# Tuning a minibinder against a clan AA aspartic protease

A phenylalanine on a beta strand stands out in this site, an aromatic ring with a string of acidic residues nearby. The target is a clan AA aspartic protease from Actinomycetes, possibly just one domain of it, and the binder is a helical miniprotein of 81 residues.

Target: MLRLTAVEVGFFEDYEDDETLEVGIAGVDGAGVRRSFSIQRSTYEPDEQEVRSGMDSYCVSTEQGFTVYGCLRGVRLTGALLTLEFTAEDAEILDVPTPVEVDLNGSGVDDVNLSGRLREILDWGAPEKRPRLIGLSAAGPPSDQ

Starting binder: FDLIKALGEISLEFRYLFRKRVKEVFKEEGLYEPARKGNPELRLARAPLDRNALEKLKEEYPEAYEKIVEEFEKLKAEAEQ

A model of the two together, with the target as the first chain:
């Protein structure tokens, strides 16, 4: 298990060039070590080539540059605590302990906007790759940042 | 200079802005492919913090890689102003 205090939460979208939706989360652990997660999906439906390549879901990238598609078992938001649960195999590839708990107190992030953006990114693509979503509100306006 | 490490240490907002600079370099170098098109193995601009993509770029297109490092330093200098 990894516990982080959030230092940055960002919402990034690019409908014209990258065609991605992204939630970025950066935090520090009890030793002050910085970790980050970029959770993103494409804005368009994956084509046949992308499906064959396994690029038919969101992906998660870490600060070390590791990227895995469809790697989350669950995402929970309870109060100001965001929990990311990875599969054990994908957590090894990402070089991250699982679960990851992110304390959002003091970050200034809007819970409703975070919940809506995460649901929009994660509840998409190949059904078997979608994580359990717990405590995430119904999606808000996804493009209103 | 270790671009992957530097990208991992900067803010998320800075990484997003850097991604846009990478797109500009790719367009100038004739390497740009829109996200909906092209070979997934060659979609280097989509994930500029991806270790495999950056290593592949450095190996196959070293001049473009060097321009990207220059754009990182320019953006960093601008942000410090």
């Amino acid at each position: 298990m990894l516990r982080l205090t959030a230092v940055e939460v960002g919402f990034f979208e690019d409908y014209e060039d990258d065609e991605t939706l992204e939630v970025g989360i950066a935090g520090v652990d009890g030793a002050g070590v910085r970790r980050s997660f970029s959770i993103q999906r494409s804005t368009y439906e994956p084509d046949e080539q992308e499906v064959r390549s396994g690029m038919d879901s969101y992906c998660v990238s870490t600060e070390q540059g590791f990227t895995v598609y469809g790697c989350l078992r669950g995402v929970r938001l309870t109060g100001a605590l965001l929990t990311l649960e990875f599969t054990a195999e994908d957590a090894e590839i990402l070089d991250v302990p699982t679960p990851v708990e992110v304390d959002l107190n003091g970050s200034g992030v809007d819970d409703v906007n975070l919940s809506g953006r995460l649901r929009e990114i994660l509840d998409w693509g190949a059904p078997e790759k979608r994580p359990r979503l717990i405590g995430l509100s119904a999606a808000g306006p996804p493009s209103d940042q | 200079f270790d671009l992957i490490k530097a990208l991992g240490e900067i803010s998320l907002e800075f990484r997003y802005l850097f991604r846009k600079r990478v797109k500009e370099v790719f367009k100038e170098e004739g390497l740009y492919e829109p996200a909906r098109k092209g070979n997934p193995e060659l979609r280097l601009a989509r994930a500029p913090l991806d270790r495999n993509a950056l290593e592949k770029l450095k190996e196959e297109y070293p001049e473009a890689y060097e321009k990207i490092v220059e754009e990182f330093e320019k953006l960093k200098a601008e942000a410090e102003q």

All verdicts on binding are computed from predicted structures, and nothing is measured. Mutations are always in the binder. Each variant is compared with the parent sequence, the best design up to that point.

## Around the target's Phe12

The first variant combines Y16E and K20I in the binder's second helix. Tyr16 rests on target Phe12 and hydrogen-bonds to the backbone of target Glu13, while Lys20 forms a salt bridge with target Asp14. Predicted affinity hardly moves. Glu16 sits near the like charges of target Asp18 and Glu22, but both new residues lean on target Tyr15, which may compensate.

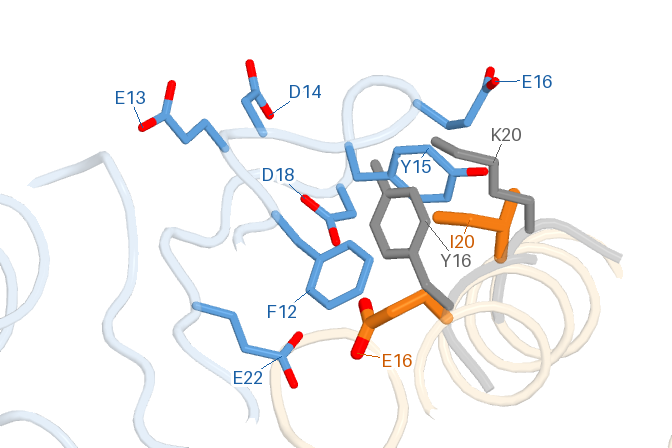
Y16E and K20I near target Phe12, Asp14 and Tyr15, with old side chains gray, new ones orange and target residues blue. Each close-up shows one of several predicted models, with close polar atoms joined by dashes; the discussion ignores those that don't recur across predictions.

I4V shortens a side chain that lies against target Gln64. The predicted effect is neutral. Val4 only grazes that loop, suggesting the contact contributes little.

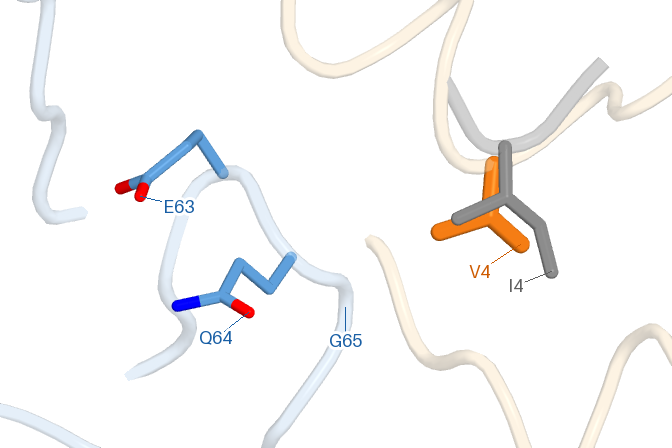
I4V beside target Glu63, Gln64 and Gly65.

S11I, R19H and R46M come together. Ser11 skims the target, Arg19 pairs with target Asp18 and Glu22, and Arg46 bonds to target Tyr44 and Glu50. The set is expected to hurt. Neither His19 nor Met46 keeps the salt bridges, and the binder shifts, loosening its Leu12 from target Phe12. Any of the mutations could be responsible.

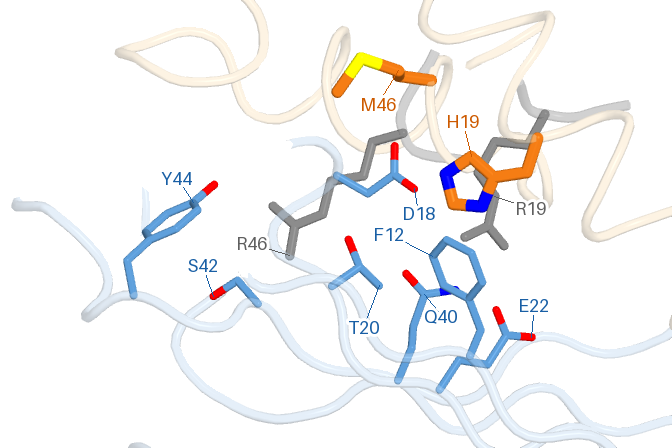
R19H and R46M with target Asp18, Glu22 and Tyr44.

Next are L12R and R36H. Leu12 nestles among target Glu8, Phe12, Gly24, Ile25 and Ala26, and Arg36 contacts target Glu19 and Tyr44. Predicted affinity falls sharply, and the model cannot place the binder reliably. A long, charged arginine probably suits this largely nonpolar patch poorly, though losing Arg36 may also matter.

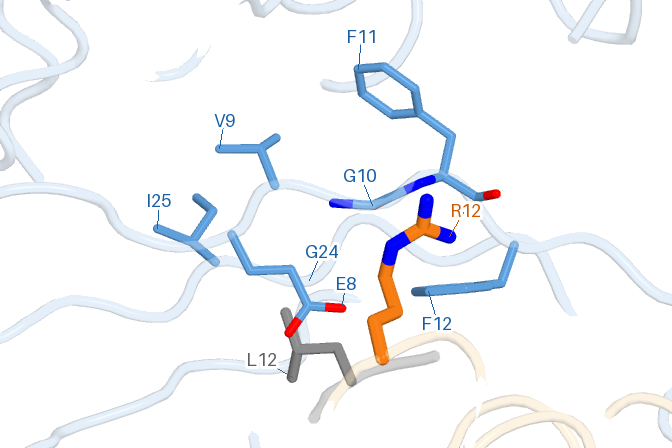
L12R near target Phe12 and Gly24, with the variant laid onto the earlier design's pose.

Another variant pairs G8S with L12P, replacing a glycine that brushes target Arg34 and Glu63 and that same nestled leucine. It is predicted to improve binding and becomes the parent sequence. Ser8 reaches target Glu63, and Pro12 covers target Glu8, Phe12, Gly24 and Ala26. Proline is compact, nonpolar and at home near the start of a helix, which may explain the fit, but the gain belongs to the pair.

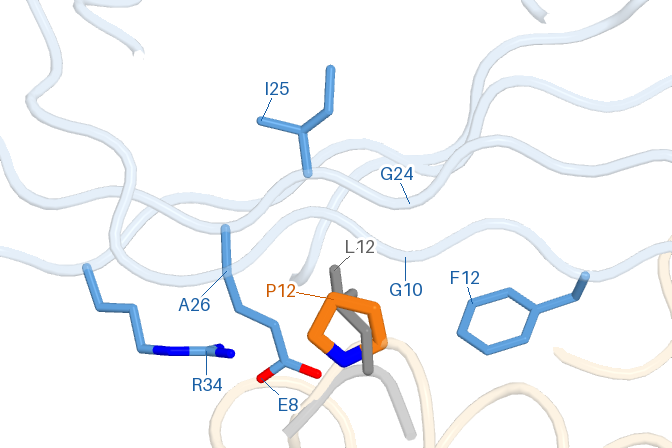
L12P among target Glu8, Phe12, Gly24 and Ala26.

## The target's Gly65 strand and neighboring patches

I10E, A47K and R51K alter separate regions. Ile10 makes a backbone hydrogen bond to target Arg34, Ala47 lightly touches target Thr67 and Tyr69, and Arg51 bonds to the backbone of target Gln64 and Gly65. The predicted effect is strongly negative. No dependable complex emerges, so the cause is unclear.

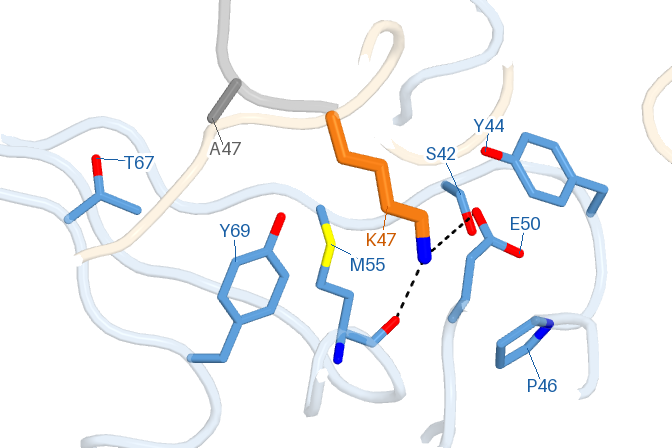
A47K near target Tyr44, Glu50, Thr67 and Tyr69.

R51K appears again with S11D and Y16H. Ser11 lies just within reach of target Glu8 and Arg34, while Tyr16 contacts target Phe12 and Asp14. This variant is far less likely to bind, by the model, and its placement is uncertain. Asp11 might be repelled by target Glu8, but no mutation is isolated.

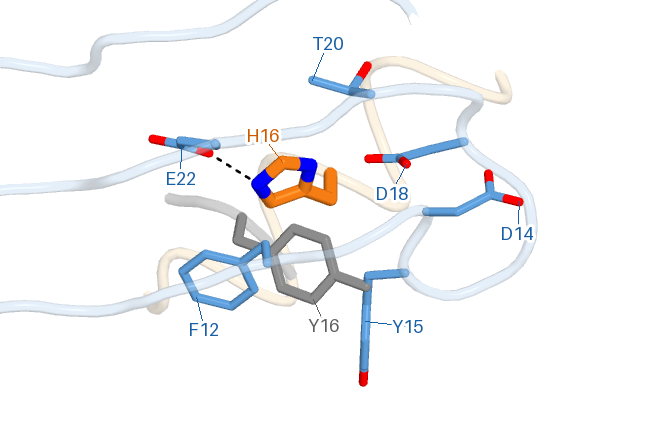
Y16H beside target Phe12 and Asp14.

A35W and R51L replace an alanine against target Tyr44 and the arginine lying along target Gly65 and Phe66. They are expected to hurt badly. The model settles on no convincing arrangement; tryptophan may be too bulky, or leucine a poor substitute along the strand.

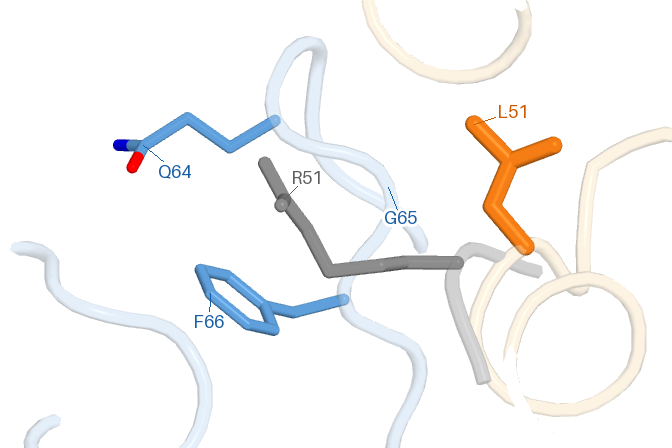
R51L beside target Gln64, Gly65 and Phe66.

R19K comes with P40S. Arg19 engages target Asp18, Thr20 and Glu22, whereas Pro40 has no lasting contact in this parent sequence. Predicted affinity drops steeply. Lys19 holds only Glu22, and Ser40 stays out of contact. Besides the lost bonds, removing proline may disturb the binder's fourth helix.

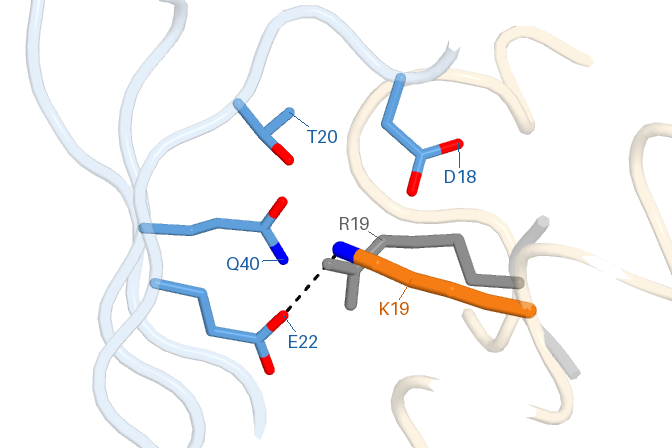
R19K near target Asp18, Thr20 and Glu22.

A47K and A53G change the alanine near target Thr67 and Tyr69 and another with no stable contact. The pair is predicted to impair binding greatly. Yet Lys47 bonds to target Ser42, Tyr44 and Glu50, so its contacts do not explain the result. Binder Arg46 loses its bond to target Tyr44, and glycine may weaken the fifth helix.

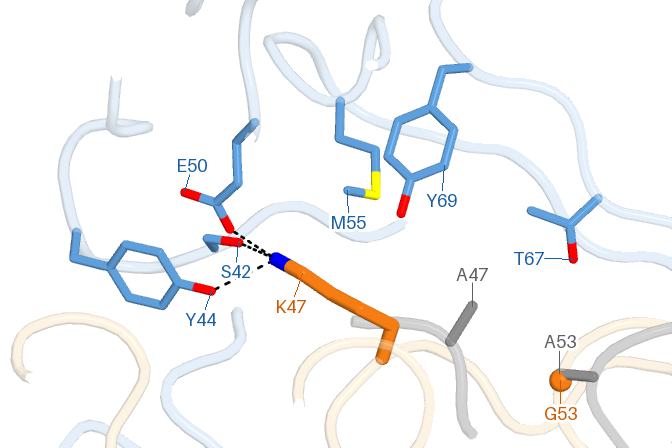
A47K and A53G with target Ser42, Tyr44 and Glu50.

## The target's Asp18, Glu22 and Tyr69

I10M, R19K and R46A replace the isoleucine bonded to target Arg34, the arginine spanning target Asp18 and Glu22, and the arginine on target Tyr44, Glu50 and Met55. Predicted affinity rises, and this variant becomes the parent sequence.

Met10 barely meets the target, Lys19 keeps just Glu22, and Ala46 makes no steady contact. Elsewhere, binder Arg43 pairs with target Glu50 and binder Gly38 gains a backbone bond to target Gln49. A smaller residue at 46 may let this region settle, though the mutations share the credit.

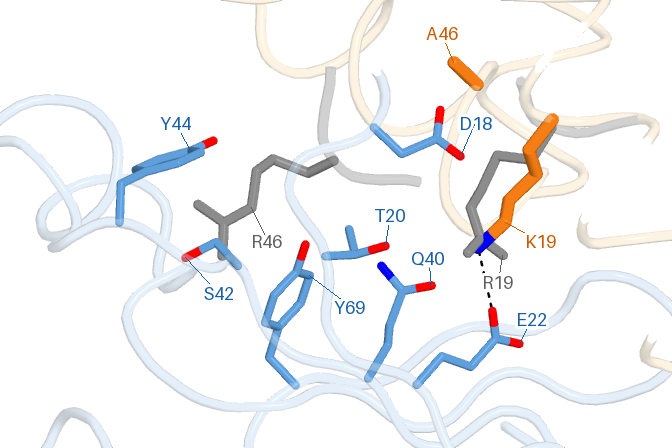
R19K and R46A with target Asp18, Glu22 and Tyr44.

K19Y, K23R and E24K all fall in the second helix. Lys19 pairs with target Glu22, Lys23 contacts target Asp17 and Asp18, and Glu24 sits near the like charge of target Asp17. The model finds this variant much less likely to bind. The binder moves, and none of the new residues holds the target. Losing the positive charge at 19 is one plausible cause.

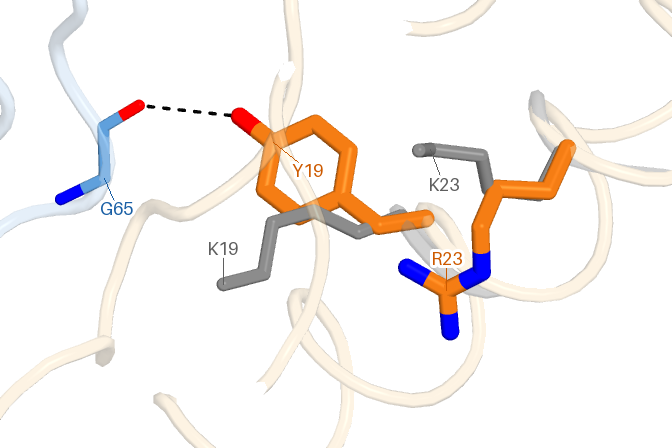
K19Y and K23R with target Gly65, the old binder laid onto the new pose.

G38Q and L44V replace the glycine bonded to target Gln49 and a leucine resting on target Met55 and Tyr69. The predicted effect is negative. Both positions lose their contacts: the loop may need glycine's flexibility, and valine may be too short.

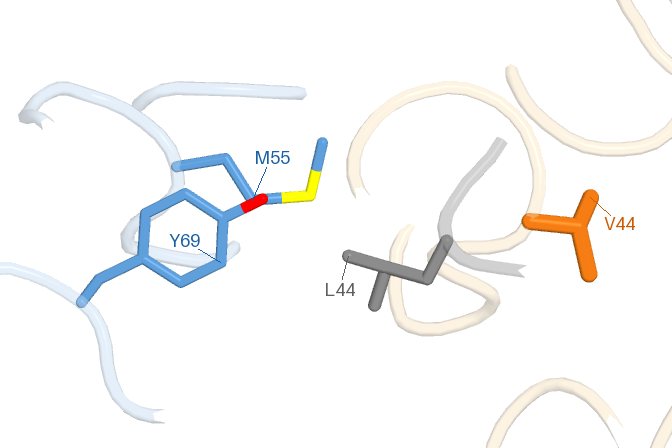
L44V near target Met55 and Tyr69.

K19R alone restores arginine where lysine pairs with target Glu22. It is expected to help and is carried forward. Arg19 bridges both Asp18 and Glu22 of the target, probably because its broad guanidinium group can span neighboring carboxylates. The earlier gain therefore seems to have come despite R19K.

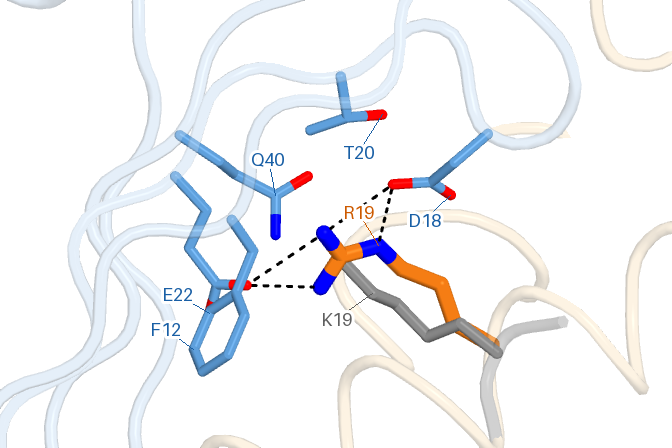
K19R with target Asp18 and Glu22.

K23R and L44F enlarge a lysine paired with target Asp18 and the leucine on target Tyr69. Predicted affinity falls a long way. Both keep their partners, with Arg23 adding target Asp17 and Phe44 target Thr67. However, binder Ala47 and Pro48 lose target Gln40 and Cys59, respectively, so the larger ring may be displacing its neighbors.

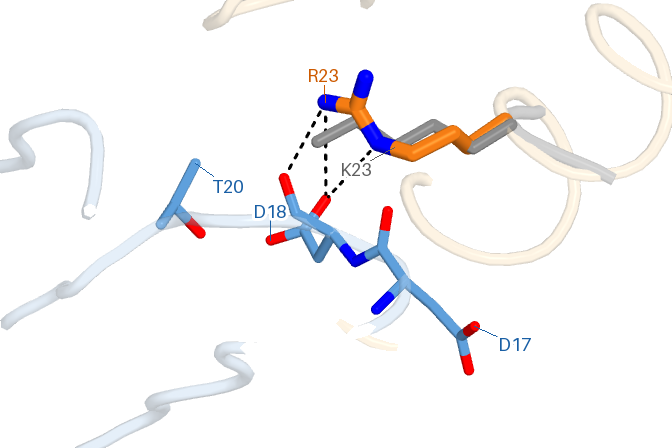
K23R near target Asp17, Asp18 and Thr20.

## The target's Gly65 and Gln40

R51K now stands alone, replacing the arginine bonded to the backbone of target Gln64 and Gly65. Predicted binding is essentially unchanged. Lys51 loses the Gln64 bond but keeps the backbone pairing with Gly65. This suggests the companion mutations drove the earlier R51K losses, although the parent sequence then differed.

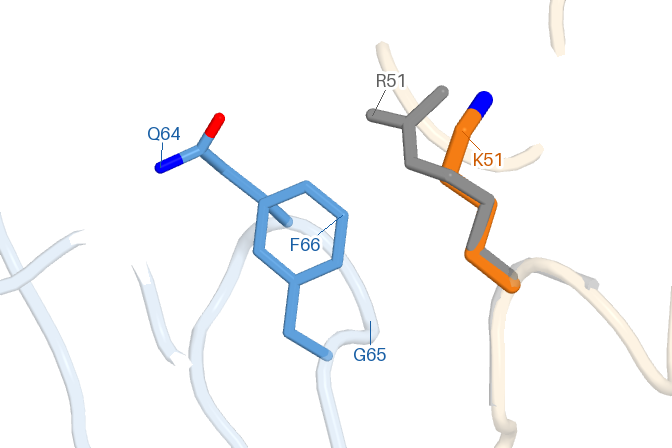
R51K beside target Gln64, Gly65 and Phe66.

The next variant joins R51K to L54F, at a leucine with no regular target contact. The model rates it level with the parent sequence. Lys51 again holds target Gly65, and Phe54 stays clear of the interface, which probably explains the tolerance.

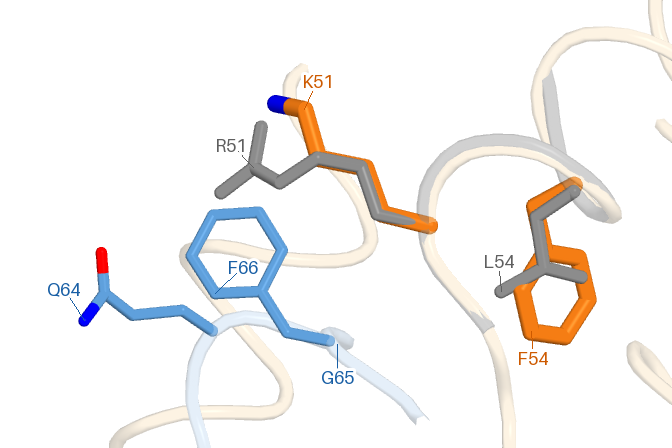
R51K and L54F with target Gln64, Gly65 and Phe66.

A46M and A47K replace an alanine with no firm contact and one whose backbone bonds to target Gln40. They are expected neither to help nor to hurt. Met46 remains unengaged. Lys47 contacts target Gln40 and Cys59 while binder Pro48 loses target Cys59 and Ser61, apparently an even trade.

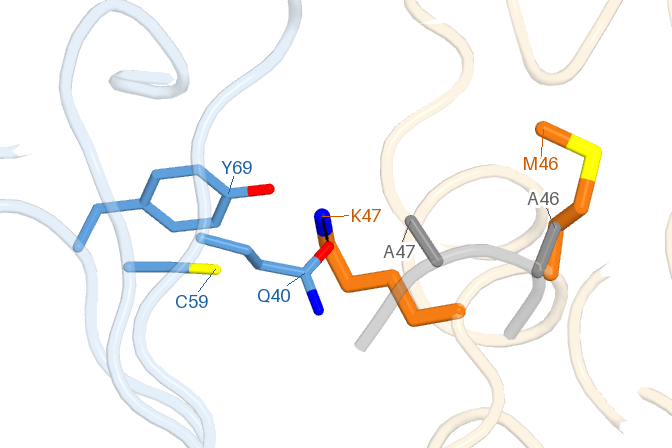
A46M and A47K near target Gln40, Cys59 and Tyr69.

M10E and A47K change residues whose backbones bond to target Arg34 and Gln40, respectively. The predicted effect is severely negative, with no trustworthy placement. Since Lys47 is tolerated alongside Met46, suspicion falls on Glu10, present in both failures involving this pair, but it is never tested alone.

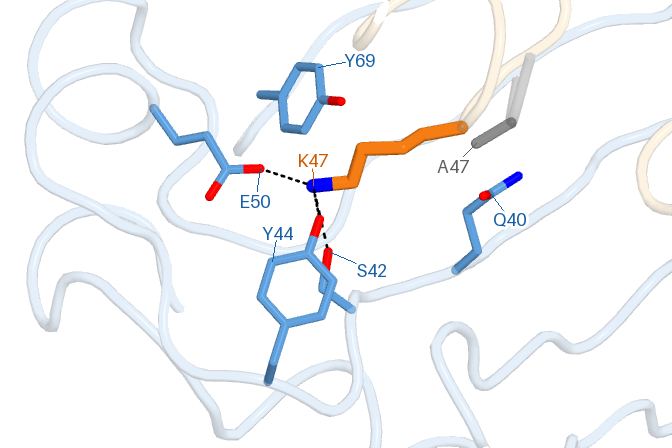
A47K near target Gln40, Ser42, Tyr44 and Glu50.

## What the target wants

The best design is the one produced by K19R. It differs from the start by G8S, I10M, L12P and R46A, has a confidently modelled interface, and is predicted to bind far better.

Final binder: FDLIKALSEMSPEFRYLFRKRVKEVFKEEGLYEPARKGNPELRLAAAPLDRNALEKLKEEYPEAYEKIVEEFEKLKAEAEQ

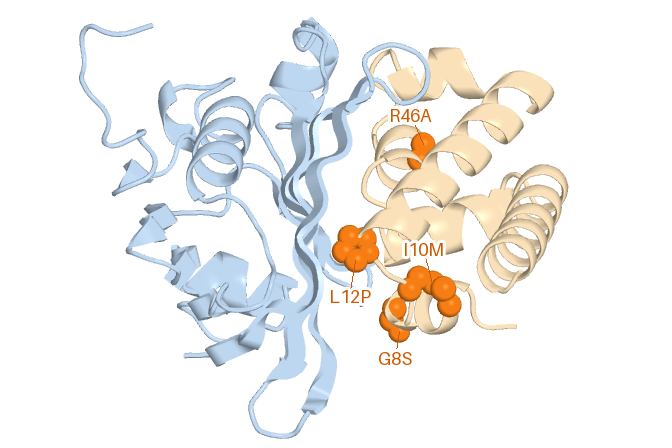
The whole final complex, target pale blue and binder pale orange, with side chains that differ from the start as orange spheres.

The predictions favor a compact nonpolar residue at binder position 12, against target Phe12, Gly24 and Ala26, and a hydrophobic one at 10. Positive charges meet the acidic surface: binder Arg19 between target Asp18 and Glu22, the best isolated preference, supported by binder Lys23, Arg36 and Arg43 on target Asp18, Glu19 and Glu50.

They also favor glycine at binder position 38, a medium-sized leucine at 44 on target Tyr69, and arginine or lysine at 51, with its backbone paired to target Gly65. Position 46 needs no charge. On the weaker evidence of combined mutations, they argue against glutamate at 10, arginine at 12, uncharged residues at 19, bulk at 35, resizing 44, and changes that may loosen the binder's helices.